# Mutations in a minibinder against YjbR

The target is the YjbR protein from Actinomycetes.

Target sequence, which may be one domain of the protein: MGTAMTWSEIEAFLLGFPDTEASTSWGMPGVKTGGRLVAWWRDQDDSPGCVAFKVDRAELDGLVEDSSTPYFTIEHFRKFDSNAVLVRPEDVDPDELREMLTDAWLVTAKPTVRKAWLAEHGDGG

Starting binder sequence: MKMTIKELRAEIRRLRRELKKQREIYERENSKYAEKIEKGGAKIEGFIAVGALADKVNELEDEIEYAEEEIKELQ

Predicted starting complex, target first:
């Protein structure tokens, strides 16, 4: 794997998407799109050095229930049926993490913003 | 197949009623945790609970927006 992304790099990458802003929620730095939390740095005892980010609910169980992936969840997320997962950036290829963060923004963005972005970028080929 | 304009309007009314309920729940719970943090009694655990309530609100807002755009296309 290449050099792991830092939170600063994750934040900068996400701020490149439309309608995004840096935020701080409950002492955790994060990025929002249209006021909706996309990802945040959750460096806690149960997730040291982790980024949390939103995923499509259809993919959630496949990511966190498969012990071969670096993505995981914690009891607190499960208790509230969160659609977010956790990963330590050093445990994932940076290019894969960028793909996952792009999907995090797409699943979180408001429909008109997402549709406009996909029309401009989804026809890449 | 696609819903009629009448069916879409009925669905929007239902969604707006549910959205009002979920917003009230979100605002109440968000205020409780914000107050507890200010007074030094809250734990960070409320972050995910309040976040889950925000997600429910966001989903309802999106469903309404989709239905409103569909009405525009049919008119």
């Amino acid at each position: 794997m290449g050099t792991a992304m830092t939170w600063s790099e994750i934040e900068a990458f996400l701020l490149g998407f439309p309608d995004t802003e840096a935020s701080t929620s409950w002492g955790m730095p994060g990025v929002k799109t249209g006021g909706r939390l996309v990802a945040w740095w959750r460096d806690q005892d149960d997730s040291p050095g982790c980024v949390a980010f939103k995923v499509d609910r259809a993919e959630l169980d496949g990511l966190v229930e498969d012990s071969s992936t670096p993505y995981f969840t914690i009891e607190h997320f499960r208790k509230f049926d969160s659609n977010a997962v956790l990963v330590r950036p050093e445990d994932v290829d940076p290019d894969e993490l960028r793909e996952m963060l792009t999907d995090a923004w797409l699943v979180t963005a408001k429909p008109t913003v997402r549709k406009a972005w996909l029309a401009e970028h989804g026809d890449g080929g | 197949m696609k819903m009629t304009i009448k069916e879409l309007r009925a669905e929007i009314r239902r969604l707006r009623r549910e959205l009002k309920k979920q917003r009230e729940i979100y605002e109440r719970e968000n205020s409780k945790y914000a107050e507890k943090i200010e007074k030094g009694g809250a734990k960070i655990e409320g972050f995910i609970a309040v976040g889950a309530l925000a997600d429910k609100v966001n989903e309802l807002e999106d469903e309404i927006e989709y239905a409103e755009e569909e009405i525009k296309e049919l008119q």

Every structure and outcome described here is a computed view of the interface, and none comes from a laboratory measurement.

1. The first candidate carries A52H, in the binder's second helix, where Ala52 rests against the target's Phe80. Compared with the starting design, which serves as the first baseline, the mutation is predicted to be harmful. The binder can no longer be placed on the target with confidence, so there are no reliable contacts to describe for His52. A plausible reading is that the helix lies close to Phe80 here, with room for a methyl group but not for an imidazole ring. Ala52 stays.

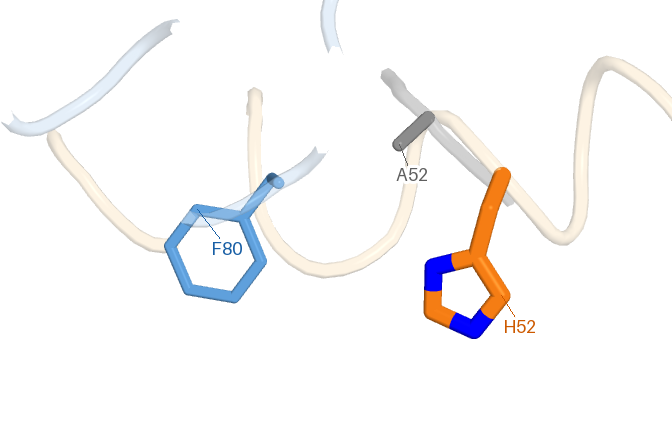
A52H beside the target's Phe80, with the old side chain in gray, the new one in orange and the target in blue. Each close-up shows one of several predicted models, with close polar atoms joined by dashes; the text goes by what most predictions agree on, which may be fewer bonds.

2. Further along the same helix, Asp62 forms a salt bridge with the target's Arg36 and touches its Pro111. Replacing it with phenylalanine, D62F, is expected to reduce affinity. The prediction settles on no dependable arrangement of the two chains. Phenylalanine cannot pair with arginine as a carboxylate does, so the loss of that charge is a likely cause, although the added bulk may also matter. The baseline is unchanged.

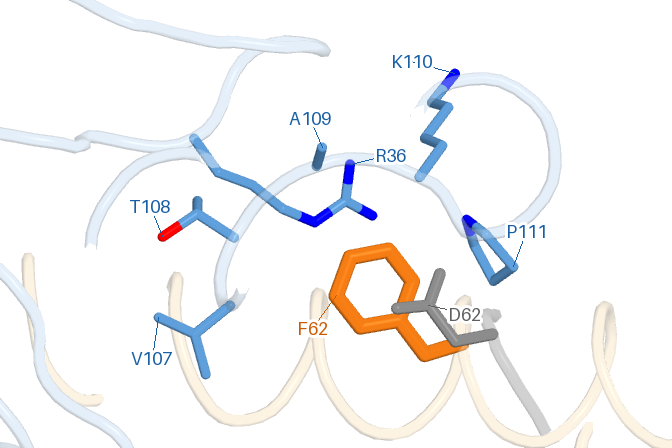
D62F shown with the target's Arg36 and the stretch from Val107 to Pro111.

3. N58Q keeps the amide of the binder's Asn58, a second-helix residue lying against the target's Arg36, and lengthens the side chain by one methylene. The mutation is predicted to be harmful, and the position of the binder becomes uncertain. Since the functional group is the same, the extra reach or flexibility is the probable difficulty, but there are no trustworthy contacts to confirm it. Asn58 is retained.

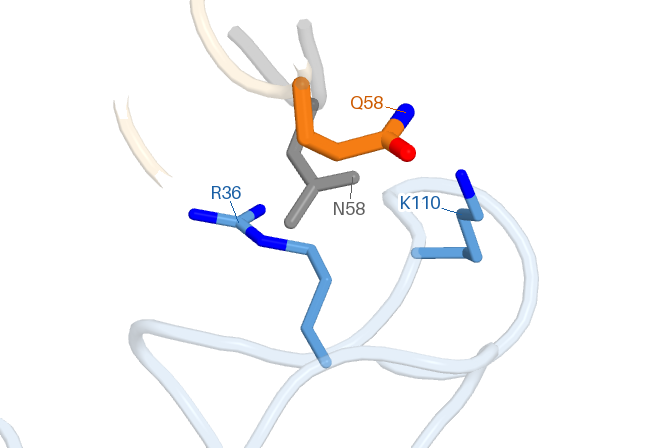
N58Q with the target's Arg36 and Lys110.

4. N58W puts a large aromatic side chain in place of the same asparagine, next to the target's Arg36. Affinity is expected to fall, and again no convincing bound structure emerges. Tryptophan can stack against arginine in general, but only where there is space to orient its ring. Taken with the glutamine result, this suggests that the site prefers something compact. The starting design remains the baseline.

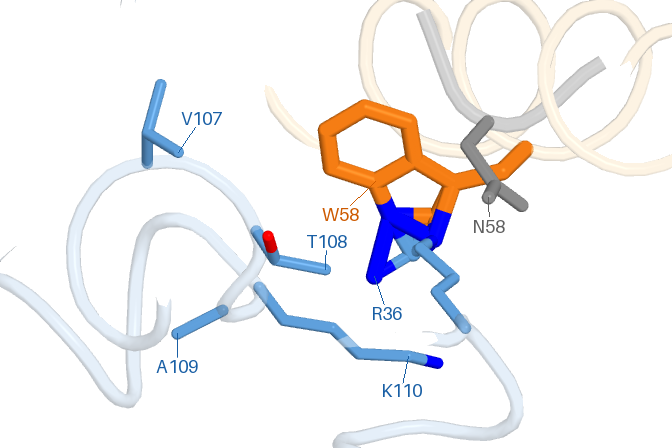
N58W with the target's Arg36 and residues Val107 to Lys110.

5. Gly51 sits within the binder's second helix and makes no consistent contact with the target. The mutation G51L is predicted to be helpful. Leu51 reaches the target's Leu37, Trp40 and Lys54, all on strands, while the binder's Phe47 gives up its contact with the target's Ser25. The new side chain probably covers a largely nonpolar patch that glycine leaves open. Leucine also favors helical structure much more than glycine does, so a steadier helix may be part of the benefit. G51L is carried into the baseline.

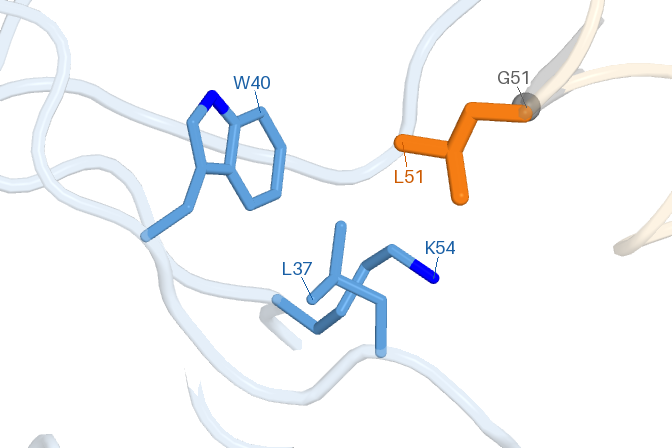
G51L with the target's Leu37, Trp40 and Lys54.

6. L51P exchanges that leucine, with its contacts to the target's Leu37, Trp40 and Lys54, for proline. This candidate is expected to reduce affinity sharply, and it has no reliable placement on the target. Proline lacks the backbone amide hydrogen that a helix uses for hydrogen bonding, and its ring tends to force a bend. The likely effect is a distortion of the helix that presents most of the binding surface. The baseline keeps Leu51.

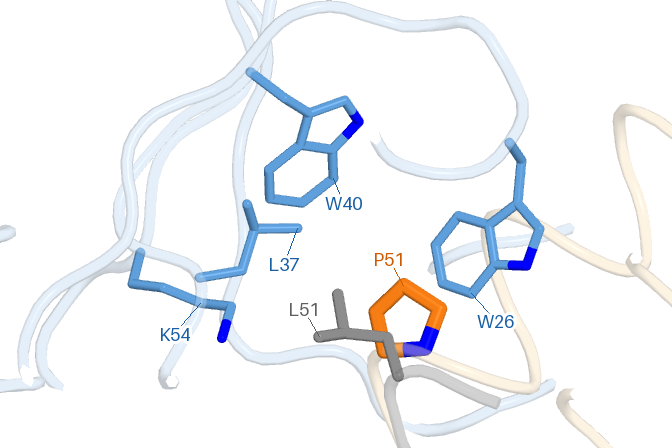
L51P with the target's Trp26, Leu37, Trp40 and Lys54.

7. Near the start of the binder's second helix, Ile48 nestles among the target's His76, Phe77 and Phe80. I48D, which replaces this hydrophobic residue with a short acidic one, is expected to enhance affinity. Asp48 keeps the same aromatic neighbors and adds a salt bridge to the target's Arg42 and a hydrogen bond to His76. Further down the helix, hydrogen bonds from the binder's Glu65 to the backbone of the target's Thr112, and from the binder's Tyr66 to the target's Arg114, are lost. The site around position 48 looks hydrophobic from the isoleucine contacts alone, but its polar partners apparently repay the cost of bringing in a charge. I48D joins G51L in the baseline.

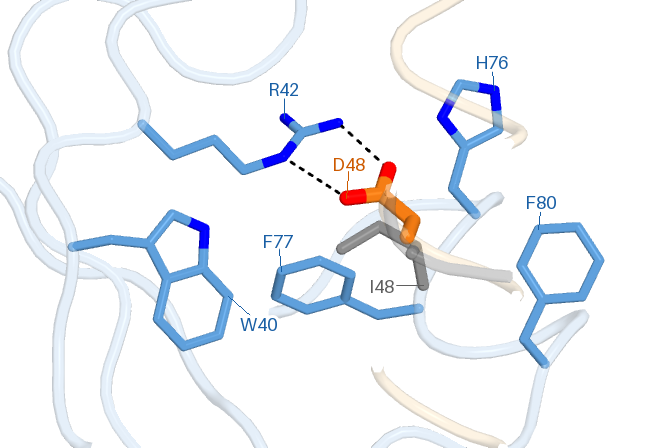
I48D with the target's Trp40, Arg42, His76, Phe77 and Phe80.

8. K43I alters the loop between the binder's helices, where Lys43 only grazes the target's Trp26. The mutation is predicted to be harmful. Ile43 makes no more than glancing contact with Trp26 either, although the hydrogen bonds lost in candidate 7 reappear. These contacts do not explain the result. Possibly a branched nonpolar side chain suits the loop poorly when it finds so little target surface to cover. Lys43 stays.

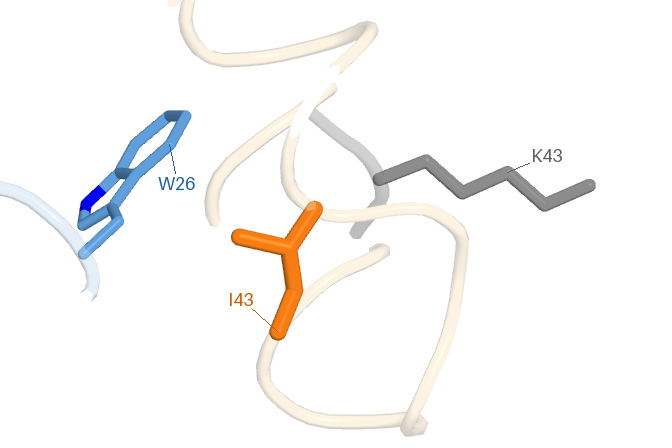
K43I with the target's Trp26.

9. D62F is now made on the baseline carrying Leu51 and Asp48, in which the binder's Asp62 still pairs with the target's Arg36 and touches Pro111. Here it is predicted to be strongly harmful. This time the complex is defined well enough to inspect: Phe62 lies against the target's Arg36, Thr108, Ala109, Lys110 and Pro111, and the salt bridge is gone. The binder also gains hydrogen bonds from Asn58 to the target's Arg36 and from Tyr66 to the target's Arg114. Broader contact apparently cannot make up for the missing charge pair, which shows why the amount of surface touched can be a poor guide. The mutation is not kept.

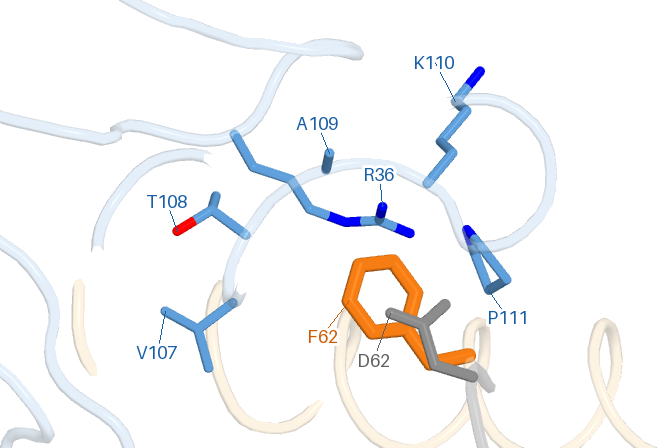
D62F on the later baseline, with the target's Arg36 and residues Val107 to Pro111.

10. The binder's Ala49, in the second helix, touches the target's Phe80. Enlarging it to tyrosine, A49Y, is predicted to be helpful. Tyr49 has the same partner and picks up no new one, so the gain probably comes from a fuller contact between aromatic rings than a methyl group can offer. The comparison with A52H, made on an earlier baseline, suggests that positions facing the same target residue can differ considerably in available room. The baseline now holds G51L, I48D and A49Y.

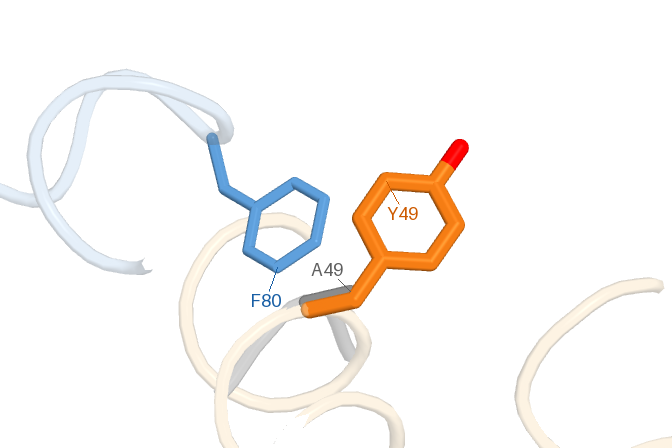
A49Y with the target's Phe80.

11. D62E preserves the negative charge of the binder's Asp62, which bridges to the target's Arg36 and lies against Pro111, while extending the side chain by one carbon. Reduced affinity is expected. Glu62 still touches Pro111, but its salt bridge goes to the target's Arg114 instead of Arg36. The binder also loses the hydrogen bond from Glu65 to the target's Thr112 and the close packing of Asp55 against the target's Lys54. Both phenylalanine and glutamate give up the pairing with Arg36, which suggests that this position needs a carboxylate held at aspartate's length. Asp62 is retained.

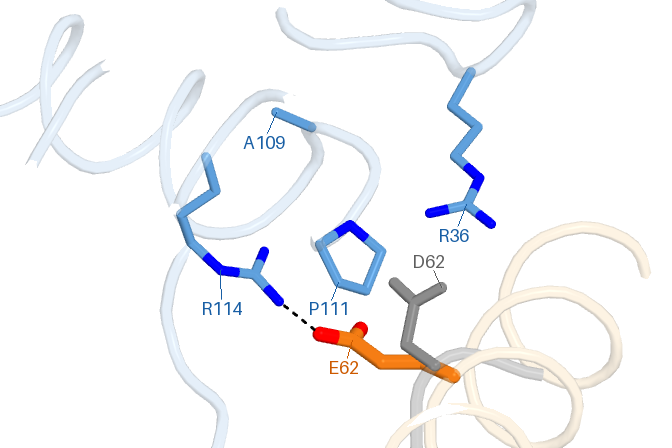
D62E with the target's Arg36, Ala109, Pro111 and Arg114.

12. In the current baseline, the binder's Leu51 contacts the target's Leu37 and Trp40. L51Q, a polar substitution of similar size, is predicted to be harmless, with no clear gain either. Gln51 keeps only the Leu37 contact, and the binder's Phe47 no longer meets the target's Trp26. This tempers the reading of candidate 5: since glutamine does about as well as leucine, while glycine and proline fare worse, a helix-compatible side chain that reaches Leu37 may matter more than hydrophobicity itself. The baseline continues with Leu51.

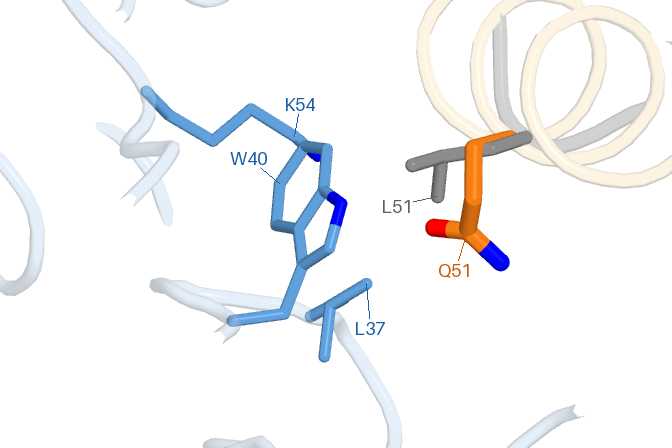
L51Q with the target's Leu37, Trp40 and Lys54.

13. K56R swaps one basic residue for another in the binder's second helix, where Lys56 donates a hydrogen bond to the backbone of the target's Phe80. Predicted affinity is essentially unchanged. Arg56 finds no lasting partner on the target. In addition, the binder's Asp55 loses its packing against the target's Lys54, and the binder's Glu59 loses its hydrogen bond to the target's Asn83. These interactions seem to contribute little on balance, perhaps because water can satisfy the polar groups nearly as well. Lys56 stays.

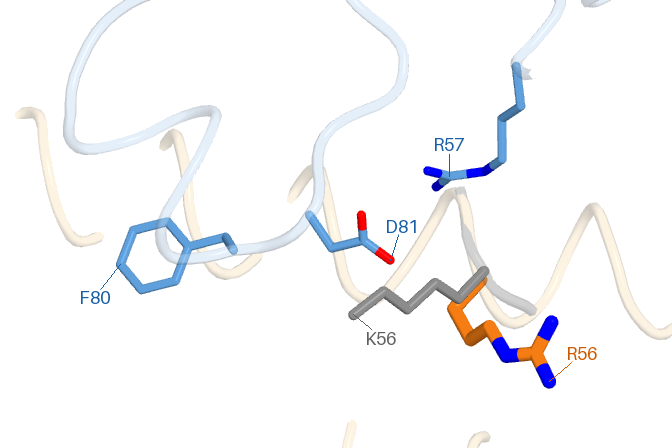
K56R with the target's Arg57, Phe80 and Asp81.

14. In the binder's first helix, Tyr33 both leans on and hydrogen bonds to Trp26, a loop residue of the target. Y33A removes the phenol ring and is predicted to be harmless, leaving the design about level with the baseline. Ala33 still touches Trp26, without the hydrogen bond, and the binder's Ala42 now touches it too. A small rearrangement around the tryptophan may compensate for the missing ring. With no advantage to carry forward, the baseline keeps Tyr33.

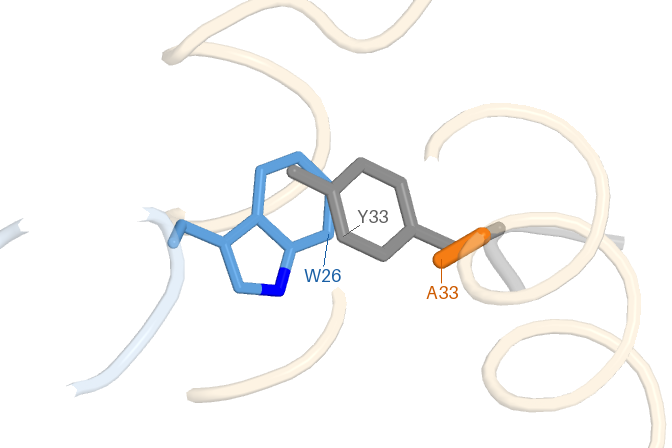
Y33A with the target's Trp26.

15. N58K introduces a long, basic side chain where the binder's Asn58 meets the target's Arg36. The mutation is expected to reduce affinity. Lys58 contacts Arg36 and the target's Thr108 and forms a hydrogen bond to the backbone of its Val107, but it also brings a positive charge close to that of Arg36. The hydrogen bond from the binder's Glu59 to the target's Asn83 disappears. Repulsion probably contributes, though it cannot account for the neutral glutamine and tryptophan variants. What all three replacements share is that they are larger than asparagine, which remains in the baseline.

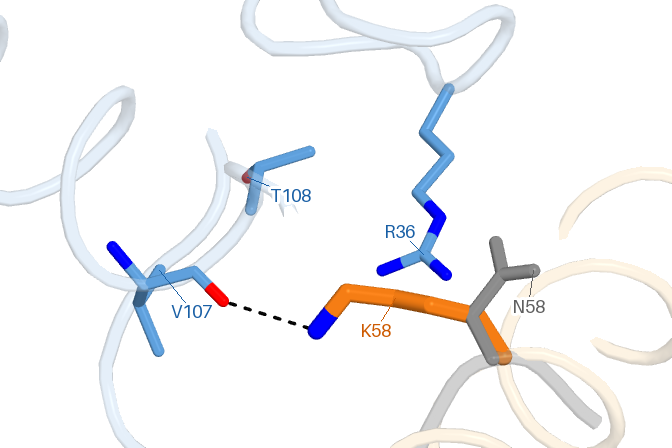
N58K with the target's Arg36, Val107 and Thr108.

16. Toward the end of the binder's second helix, Tyr66 lies against the target's Pro111. Y66I is expected to leave affinity about where it is. Ile66 maintains the proline contact, and a salt bridge appears between the binder's Glu73 and the target's Lys115. Pro111 seems to accept an aliphatic neighbor as readily as an aromatic one, and the added charge pair at the edge of the interface brings no evident net benefit. Tyr66 is kept.

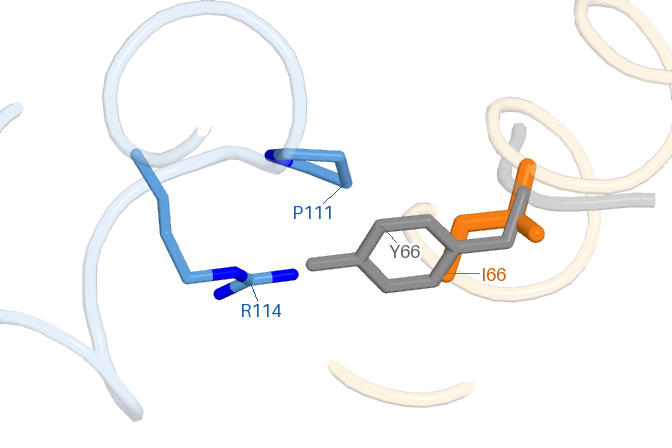
Y66I with the target's Pro111 and Arg114.

17. D48E lengthens the binder's Asp48, which forms a salt bridge with the target's Arg42, hydrogen bonds to its His76, and sits against His76, Phe77 and Phe80. The mutation is predicted to be harmful. Glu48 preserves all of these interactions and also presses against Arg42, and the binder's Ala42 gains a contact with the target's Trp26. The losses fall elsewhere on the binder: Glu45 drops its salt bridge to the target's Lys79, while Phe47 and Asp55 lose their packing against the target's Trp40 and Lys54, respectively. The longer side chain may keep its own partners only by nudging the helix out of place. Asp48 stays.

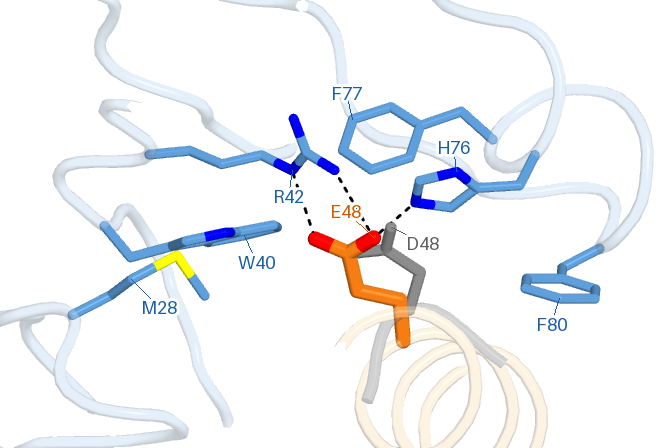
D48E with the target's Met28, Trp40, Arg42, His76, Phe77 and Phe80.

The best design overall is candidate 10, which combines I48D, A49Y and G51L. It is predicted to be far better than the starting design, and its interface is modelled with confidence.

Final binder sequence: MKMTIKELRAEIRRLRRELKKQREIYERENSKYAEKIEKGGAKIEGFDYVLALADKVNELEDEIEYAEEEIKELQ

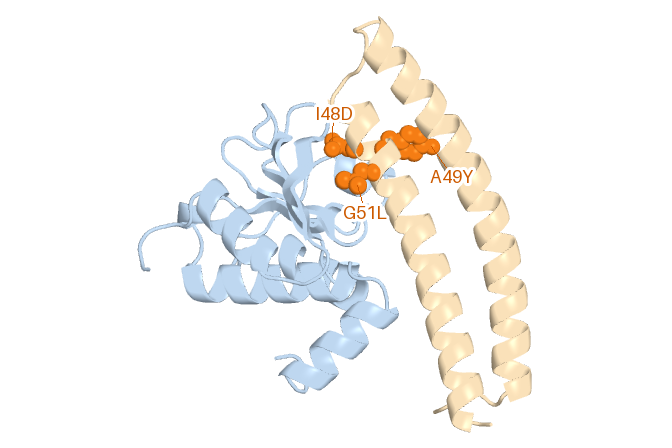
The whole final complex, with the target in pale blue, the binder in pale orange and the side chains that differ from the start as orange spheres.

Against this target, the predictions favor an unbroken helix that offers mostly nonpolar packing at one end and a run of acidic side chains along the rest. At the packing end, binder position 48 does best with aspartate, which reaches the target's Arg42 and His76 and outperforms both isoleucine and the longer glutamate. Position 49 favors tyrosine over alanine against the target's Phe80, whereas position 52 favors alanine over histidine. Position 51 needs a medium-sized, helix-compatible side chain near the target's Leu37, and either leucine or glutamine serves. The binder's Ile44 and Phe47 cover the target's Trp26 and Met28, though neither is varied here, so their importance is inferred from contacts alone.

Along the rest of the helix, the clearest predicted preferences surround the target's Arg36: aspartate at binder position 62 and a compact, neutral asparagine at 58. The binder's Asp55, Glu59, Glu61 and Glu69 pair with the target's Lys54, Arg57, Arg36 and Lys115, respectively, a charge pattern that appears in the model but is not tested by mutation. Binder positions 33, 56 and 66 look more permissive, each accepting the one replacement tried. The predictions disfavor glycine and especially proline at 51, larger or positively charged residues at 58, isoleucine at loop position 43, phenylalanine at 62, and the lengthening of either Asp48 or Asp62 to glutamate.